# Mutating a nanobody against a NifU C-terminal domain

The target is a NifU C-terminal domain-containing protein, from a family involved in iron-sulfur cluster assembly. The binder is a 120-residue nanobody.

Target sequence: MQDKVKDVLDKVRPYLVRDGGNVELVGIEGGTVKVKLVGACAGCPHSQMTLKNGIEKILKQEIPEVTEVVAV

Starting nanobody: QVQLQESGGGLVQAGGSLRLSCAASGSTDSIDEMGWYRQAPGKEREQVAGIDSGGSTDYADSVKGRFTISRDNDTVYLQMNSLKPEDTAVYYCAALIVGDSVDEPFEWYWGQGTQVTVSS

Backbone model:
């Protein structure tokens, strides 16, 4: 599961923020994927939540074992 | 499919106020978040405020308490009070659409920017 999560995050990463956003995989516990949004997308918690929700939607779609994504 | 038109920039003295507007047109029902970004010469673009489709708002620490983002249908406003010279920048309206596919997970749309200059 971790390799699949990394593959999906690698595909998503270029679409974050044009001027330099990134997403780091912090950890996986059960069906919970923990990510950290860094760079230009880190300054406003609201954009972090919108981006995290989008990442969660894609991860659940690609990896059925994922039950939630949390931003740390 | 989304077009953004900013207005309201200009020159203002420190301590003054300015209100920016951003009118969205096109496929606006799909927008998940709108916000304001700014970029000063030689600096990275930074988000100053955001508002989602449910009306929830947030702000960068540097503007909290001075700037207010609001939305009226497809138009988003940024009320800027107690302006400081360090707020001088080009301000950009942005719209974010969250996609359904790993091949296009996010779509960003940007206005052309409006200059805000705060003189001391």
């Amino acid at each position: 599961m971790q390799d699949k999560v990394k593959d999906v995050l690698d595909k998503v990463r270029p679409y974050l923020v044009r001027d330099g956003g990134n997403v780091e995989l912090v950890g996986i516990e059960g069906g919970t994927v923990k990510v950290k949004l860094v760079g230009a997308c880190a300054g406003c918690p609201h954009s972090q939540m919108t981006l995290k929700n989008g990442i969660e939607k894609i991860l659940k779609q690609e990896i059925p074992e994922v039950t939630e994504v949390v931003a740390v | 499919q989304v077009q953004l038109q900013e207005s309201g920039g200009g020159l203002v003295q420190a301590g003054g106020s300015l209100r920016l507007s951003c009118a969205a047109s096109g496929s606006t029902d799909s927008i998940d978040e709108m916000g304001w970004y700014r970029q000063a010469p030689g600096k990275e673009r930074e988000q100053v405020a955001g508002i989602d489709s449910g009306g929830s708002t947030d702000y960068a620490d540097s503007v909290k308490g001075r700037f207010t983002i609001s939305r009226d249908n497809d138009t988003v406003y940024l009320q800027m009070n107690s302006l400081k010279p360090e707020d001088t920048a080009v301000y950009y309206c942005a719209a974010l659409i969250v996609g359904d596919s790993v091949d296009e997970p996010f779509e960003w749309y940007w206005g052309q920017g409006t200059q805000v200059t705060v003189s001391s």

The site on the target is mostly helical, taking in residues from Val8 to Asp19 and from Pro45 to Glu62, plus the Cys41 to Cys44 loop. Numbering runs sequentially along each chain and follows no antibody scheme.

All structures and binding effects here are computed, so however plausible they look, none has been measured. Each trial mutates the incumbent, meaning the best design so far, and is compared with it.

## Trial 1: D52G/Y59W

In the binder's CDR2, Asp52 lies against target His46 and hydrogen bonds to it, while Tyr59 grazes target Cys44. Under D52G/Y59W, predicted affinity moves downward. No reliable pose emerges. Glycine gives up the His46 contact and tryptophan adds bulk, so either could be responsible.

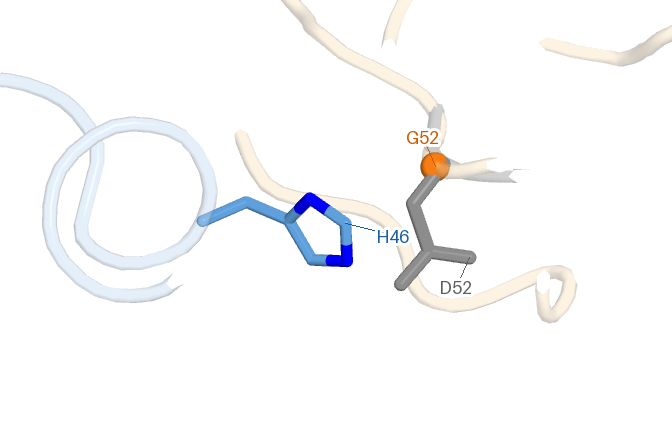
D52G beside target His46, overlaid on the earlier pose, with the old side chain gray, the new one orange and target residues blue. These views use one predicted model apiece and draw its polar contacts as dashes; the description keeps to bonds found in a majority of the models.

## Trial 2: S30R/D52Q

Binder Ser30, in CDR1, has no lasting target contact, and Asp52 bonds to target His46. Following S30R/D52Q, modelled binding is enhanced, and this becomes the incumbent. Gln52 hydrogen bonds to target Thr50, plausibly thanks to its longer reach, while Arg30 finds no steady partner. Elsewhere, binder Arg45 settles against target Asp19 and binder Trp108 leaves target Leu16. The contacts point to Gln52, but neither mutation is tested alone.

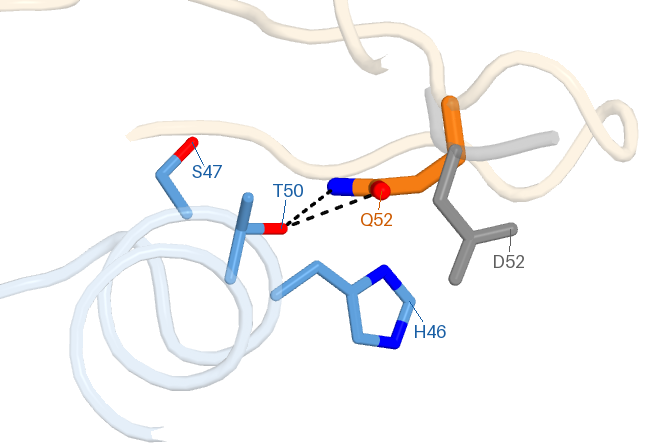
D52Q with target His46, Ser47 and Thr50.

## Trial 3: E33F/S101Y

Binder Glu33 (CDR1) touches and hydrogen bonds to target Ser47, and Ser101 (CDR3) brushes target Ile58. The computed verdict on E33F/S101Y is strongly destabilizing for binding. The variant has no dependable pose. Phenylalanine cannot accept the serine's hydrogen bond, and either new ring might crowd the interface.

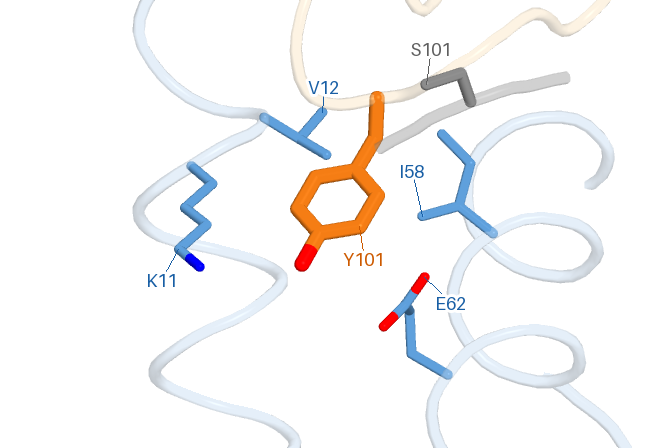
S101Y with target Lys11, Val12, Ile58 and Glu62.

## Trial 4: V102I

Binder Val102, in CDR3, rests against target Lys11, Ile58 and Glu62. The V102I form is predicted to grip the target more tightly and takes over as incumbent. Ile102 keeps those neighbors and also reaches target Val8, although binder Arg45 no longer nestles against Asp19. The extra carbon probably fills hydrophobic space between the helices that valine leaves open.

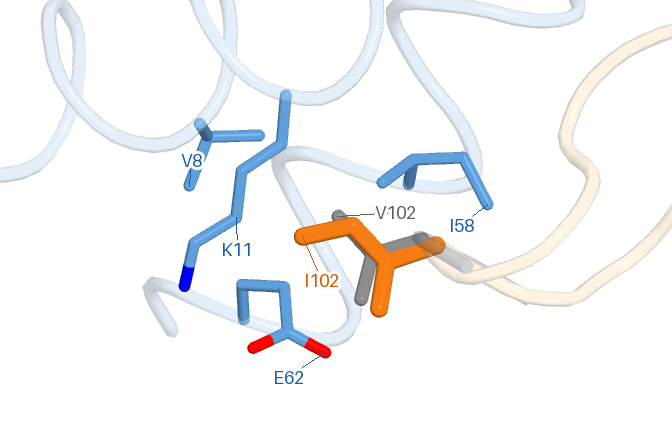
V102I with target Val8, Lys11, Ile58 and Glu62.

## Trial 5: D58W/L96G

Binder Asp58 (CDR2) sits against target Cys44 and His46, hydrogen bonding to His46 and to the backbone of His46 and Ser47. Leu96 (CDR3) skims target Thr50 and Leu51. Under D58W/L96G, expected affinity moves sharply downward. No convincing pose is found. Tryptophan is unlikely to reproduce the aspartate's bonding, and glycine may loosen the base of CDR3.

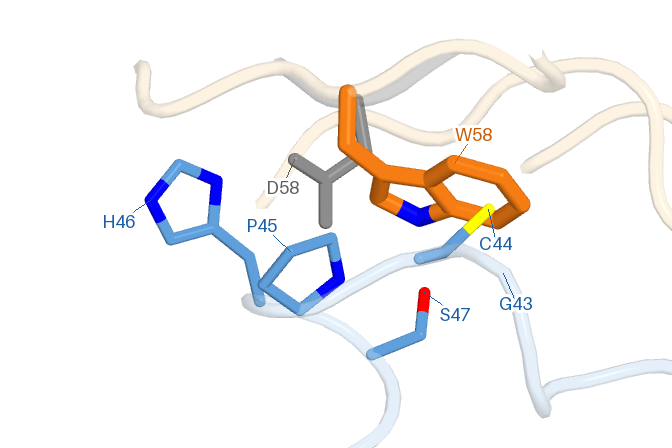
D58W overlaid on the earlier pose, with target Gly43 through Ser47.

## Trial 6: D32L/F106M

Binder Asp32 (CDR1) only grazes target Thr50, whereas Phe106 (CDR3) lies among target Val12, Tyr15, Leu16, Leu51, Gly54 and Ile55. Following D32L/F106M, predicted binding is greatly reduced. The pose becomes uncertain. Putting a flexible chain in place of such a well-surrounded ring is the likelier cause, though Leu32 may contribute.

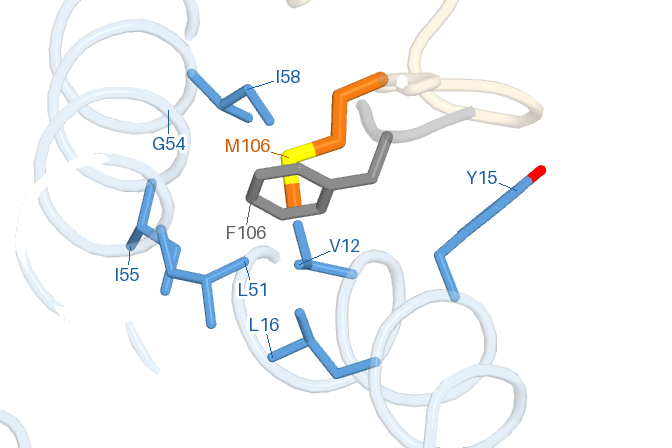
F106M with target Val12, Tyr15, Leu16, Leu51, Gly54, Ile55 and Ile58.

## Trial 7: S56K

Binder Ser56, in CDR2, leans against target His46. In the model, S56K is destabilizing for binding. Lys56 makes only glancing contact with the histidine, which suggests that a long, charged chain fits this spot less well than a compact one.

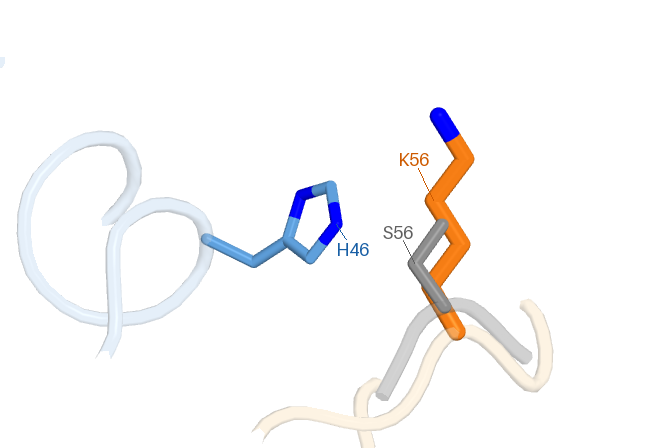
S56K beside target His46.

## Trial 8: F106L

Here the only change is at binder Phe106, whose ring occupies the hydrophobic pocket around target Leu16, Leu51 and Ile55. The F106L form is predicted to grip far less tightly. It yields no trustworthy pose. Leucine is also hydrophobic, so the pocket seems to need the ring's size or flat shape as well.

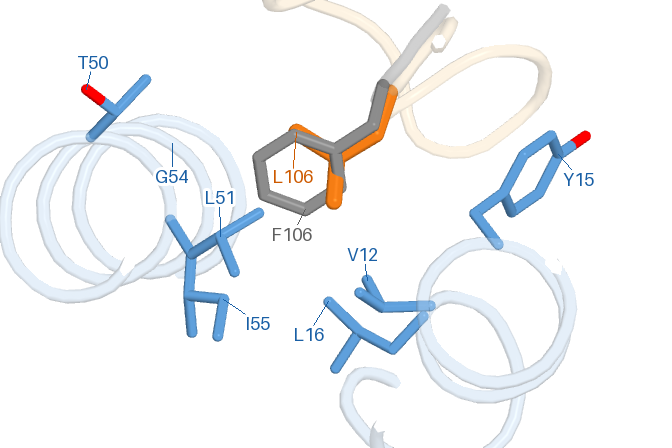
F106L with target Val12, Tyr15, Leu16, Thr50, Leu51, Gly54 and Ile55.

## Trial 9: F106I

Binder Phe106, which also touches target Tyr15 and Gly54, now becomes isoleucine. Under F106I, computed affinity moves steeply downward. Again the binder cannot be placed with confidence. Moving the branch point does not help, consistent with a pocket that suits a broad aromatic face.

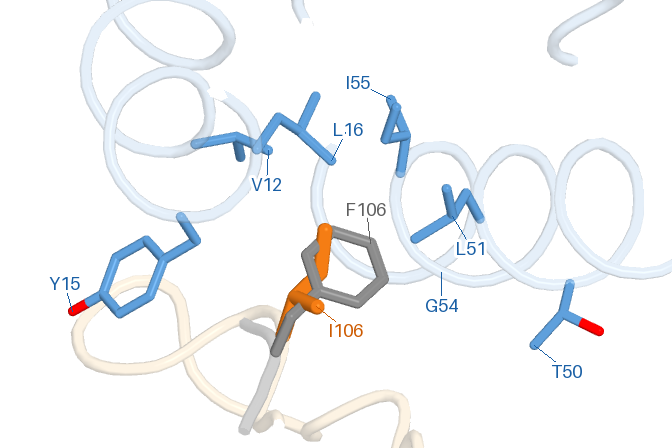
F106I with target Val12, Tyr15, Leu16, Thr50, Leu51, Gly54 and Ile55.

## Trial 10: D32S/F106L

This pair changes binder Asp32, at the fringe of target Thr50, and Phe106 in the pocket. Following D32S/F106L, modelled binding is severely reduced. There is no reliable pose. F106L does as much by itself, so Ser32 offers no evident rescue.

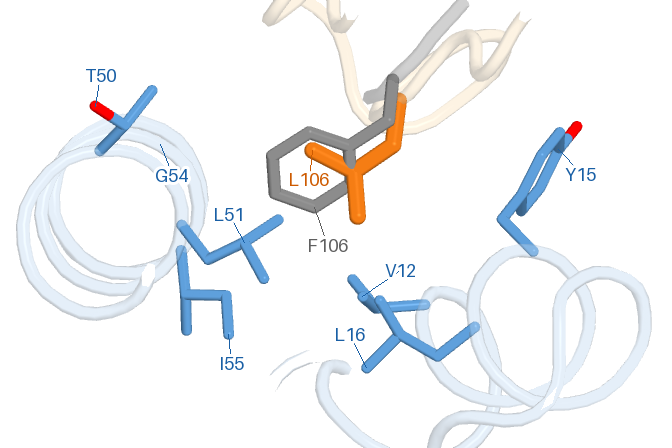
F106L from the double mutant, with target Val12, Tyr15, Leu16, Thr50, Leu51, Gly54 and Ile55.

## Trial 11: D32T/T57H

Binder Asp32 brushes target Thr50, and Thr57 (CDR2) hydrogen bonds through its backbone to target His46. The predicted verdict on D32T/T57H is roughly neutral for binding, so the incumbent stays. Both contacts survive, as one might expect of a backbone bond at 57. Binder Ser56 loses His46, and the bonds from binder Asp58 to target Ser47 and binder Gly99 to target Lys57 disappear, at little apparent net cost.

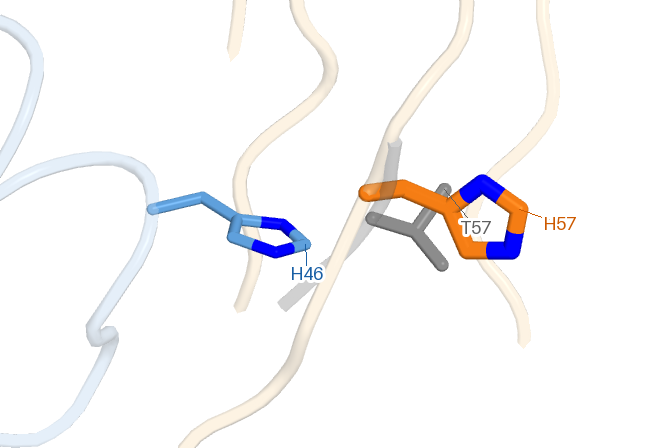
T57H beside target His46.

## Trial 12: Y59E/I102N

Binder Tyr59 lightly touches target Gly43 and Cys44, while Ile102 fits among target Val8, Lys11, Ile58 and Glu62. The Y59E/I102N form is expected to grip less tightly. Glu59 stays marginal, and Asn102 merely skims target Ile58, Gln61 and Glu62. Binder Asp100 also loses its backbone bond to Gln61, among other shifts. A polar amide probably suits this hydrophobic spot poorly, though Glu59 may share the blame.

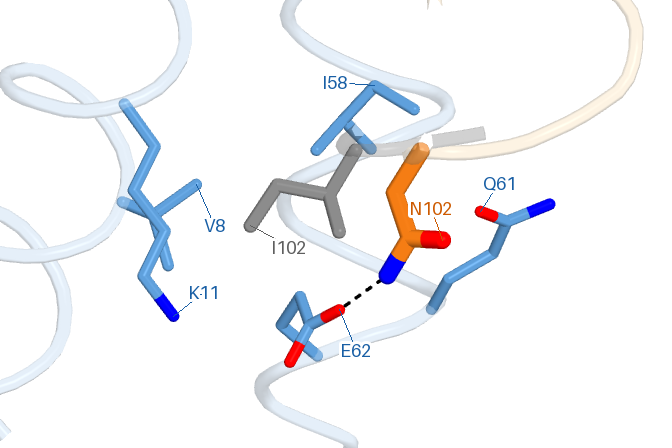
I102N with target Val8, Lys11, Ile58, Gln61 and Glu62.

## Trial 13: V98G/D103S

In CDR3, binder Val98 grazes target Thr50, Gly54 and Lys57, and the backbone of Asp103 bonds to target Tyr15. Under V98G/D103S, predicted affinity moves far downward. No credible pose remains. Serine could make the same backbone bond, so the contacts explain little; a change in loop shape is one possibility.

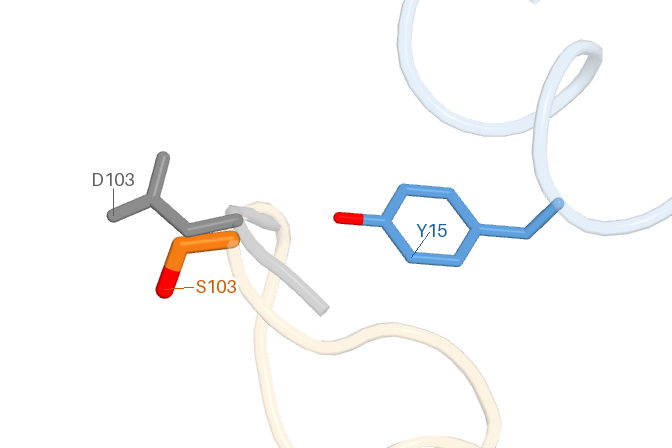
D103S beside target Tyr15.

## Trial 14: D32S

Binder Asp32, with its faint contact to target Thr50, is now changed alone. Following D32S, computed binding is reduced. Ser32 has no steady target contact, and binder Trp108 regains target Leu16. The contacts lost elsewhere match those lost in the roughly neutral D32T/T57H, so they do not explain the drop.

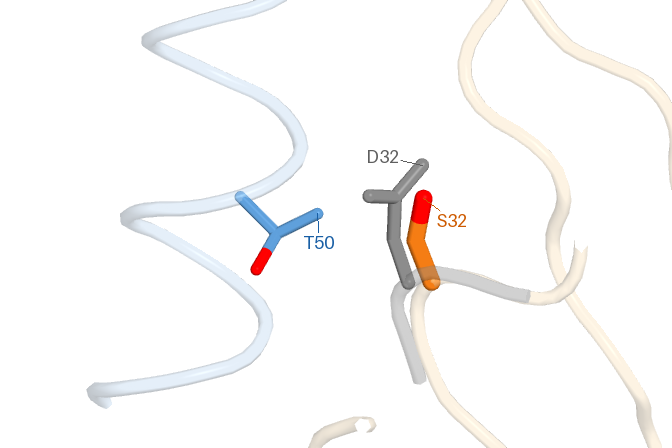
D32S near target Thr50.

## Trial 15: T57I/W108R

Binder Thr57 bonds through its backbone to target His46, and Trp108 (CDR3) bonds to the backbone of target Tyr15. The modelled verdict on T57I/W108R is strongly stabilizing for binding, making it the new incumbent. Ile57 keeps the backbone bond. Arg108 lies against target Asp19 and forms a salt bridge with it, and binder Asp100 regains the salt bridge to target Lys57 seen in the starting design. Charge pairing is the likeliest explanation, but Ile57's share is not isolated.

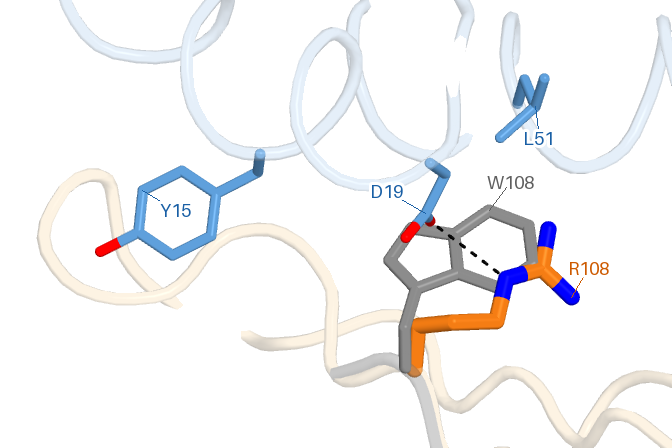
W108R with target Tyr15, Asp19 and Leu51.

## Trial 16: D58G/L96V

Binder Asp58 makes its network with target Cys44, His46 and Ser47, and Leu96 skims target Thr50 and Leu51. The D58G/L96V form is predicted to grip much less tightly. Gly58 retains only a backbone bond to His46, and Val96 still grazes Thr50. Binder Glu33 shifts its hydrogen bond from Ser47 to Thr50, while binder Gln47 and Ser56 lose contact with target Cys41 and His46, respectively. Removing the carboxylate plausibly unsettles this whole patch, though position 96 changes too.

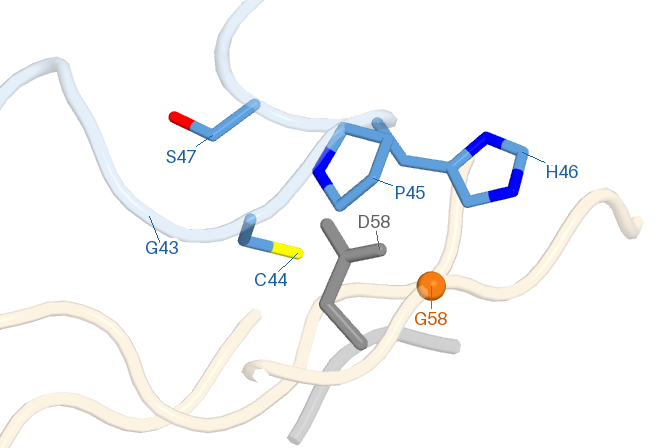
D58G with target Gly43 through Ser47.

## Trial 17: Q52R/I102V

Binder Gln52 rests on target His46 and bonds to Thr50, while Ile102 contacts target Val8, Lys11, Ile58 and Glu62. Under Q52R/I102V, expected affinity moves sharply downward. The pose is no longer dependable. Returning to valine probably costs the Val8 contact, but earlier designs dock with Val102, so the long, charged Arg52 is the stronger suspect.

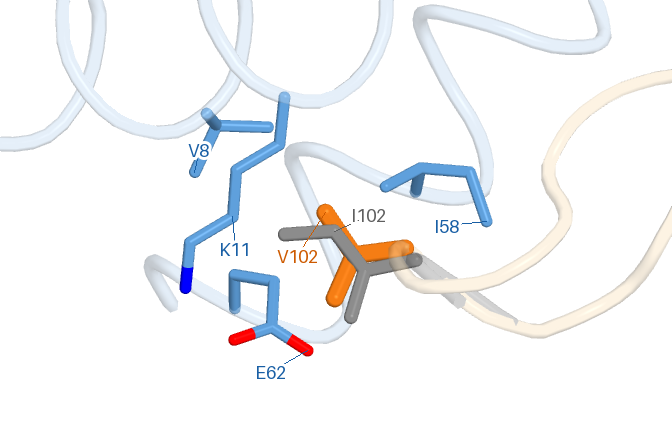
I102V with target Val8, Lys11, Ile58 and Glu62.

## Trial 18: E33D/Q52D

Binder Glu33 touches and bonds to target Ser47, and Gln52 spans target His46 and Thr50. Following E33D/Q52D, predicted binding is greatly reduced. Asp33 still bonds to Ser47 and Asp52 still touches His46, but the Thr50 bond is gone and the pose shifts. Binder Ile57 and Asp58 each lose a bond to His46, and binder Gln47 leaves target Cys41. Shortening both side chains may force the binder to move to reach its partners.

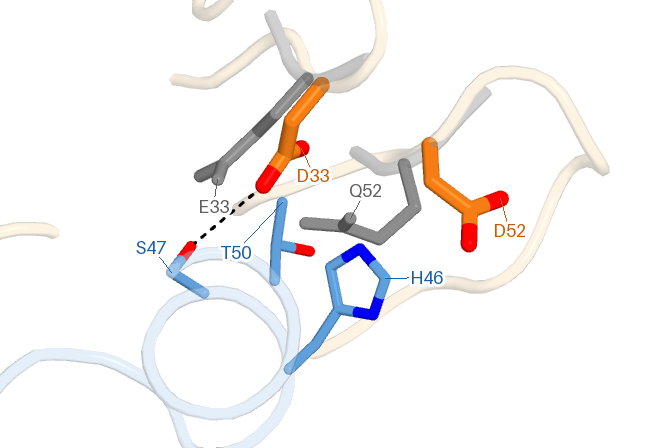
E33D/Q52D with target His46, Ser47 and Thr50.

## The best design and what the target wants

The best design comes from trial 15 and carries S30R/D52Q/T57I/V102I/W108R. It has a confidently modelled interface and is predicted to bind far better than the starting nanobody.

Final sequence: QVQLQESGGGLVQAGGSLRLSCAASGSTDRIDEMGWYRQAPGKEREQVAGIQSGGSIDYADSVKGRFTISRDNDTVYLQMNSLKPEDTAVYYCAALIVGDSIDEPFERYWGQGTQVTVSS

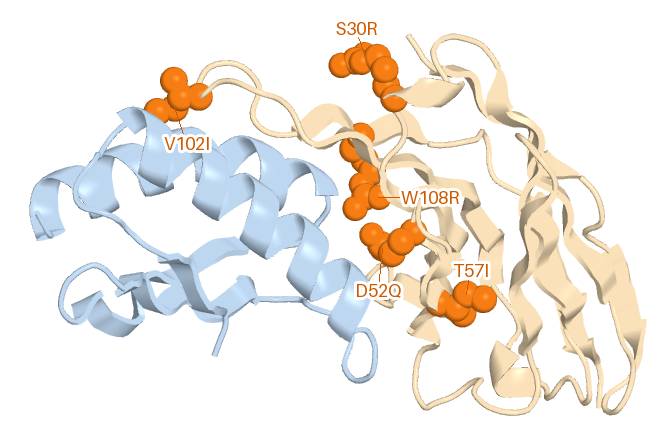
The whole final complex, with the target pale blue, the binder pale orange and side chains that differ from the start as orange spheres.

Along the target's helices, the predictions favor hydrophobic side chains that fill the available space: phenylalanine at binder position 106, against target Tyr15, Leu16, Leu51, Gly54 and Ile55, and isoleucine at 102, reaching target Val8. Nearby they favor complementary charges, with binder Arg108 facing target Asp19 and binder Asp100 facing target Lys57.

Around target His46, Ser47 and Thr50, they favor polar side chains of suitable length, namely the binder's Glu33, Gln52 and Asp58, with a small Ser56. These preferences rest on paired mutations, except at 56. Binder position 57 bonds through its backbone and appears tolerant, and Arg30 has no demonstrated role.

The predictions argue against aliphatic replacements for binder Phe106, lysine at 56 and serine at 32. Less certainly, they also disfavor a polar residue at 102, glycine at 96 or 98 in CDR3, and bulky or shortened side chains at 33, 52 and 58.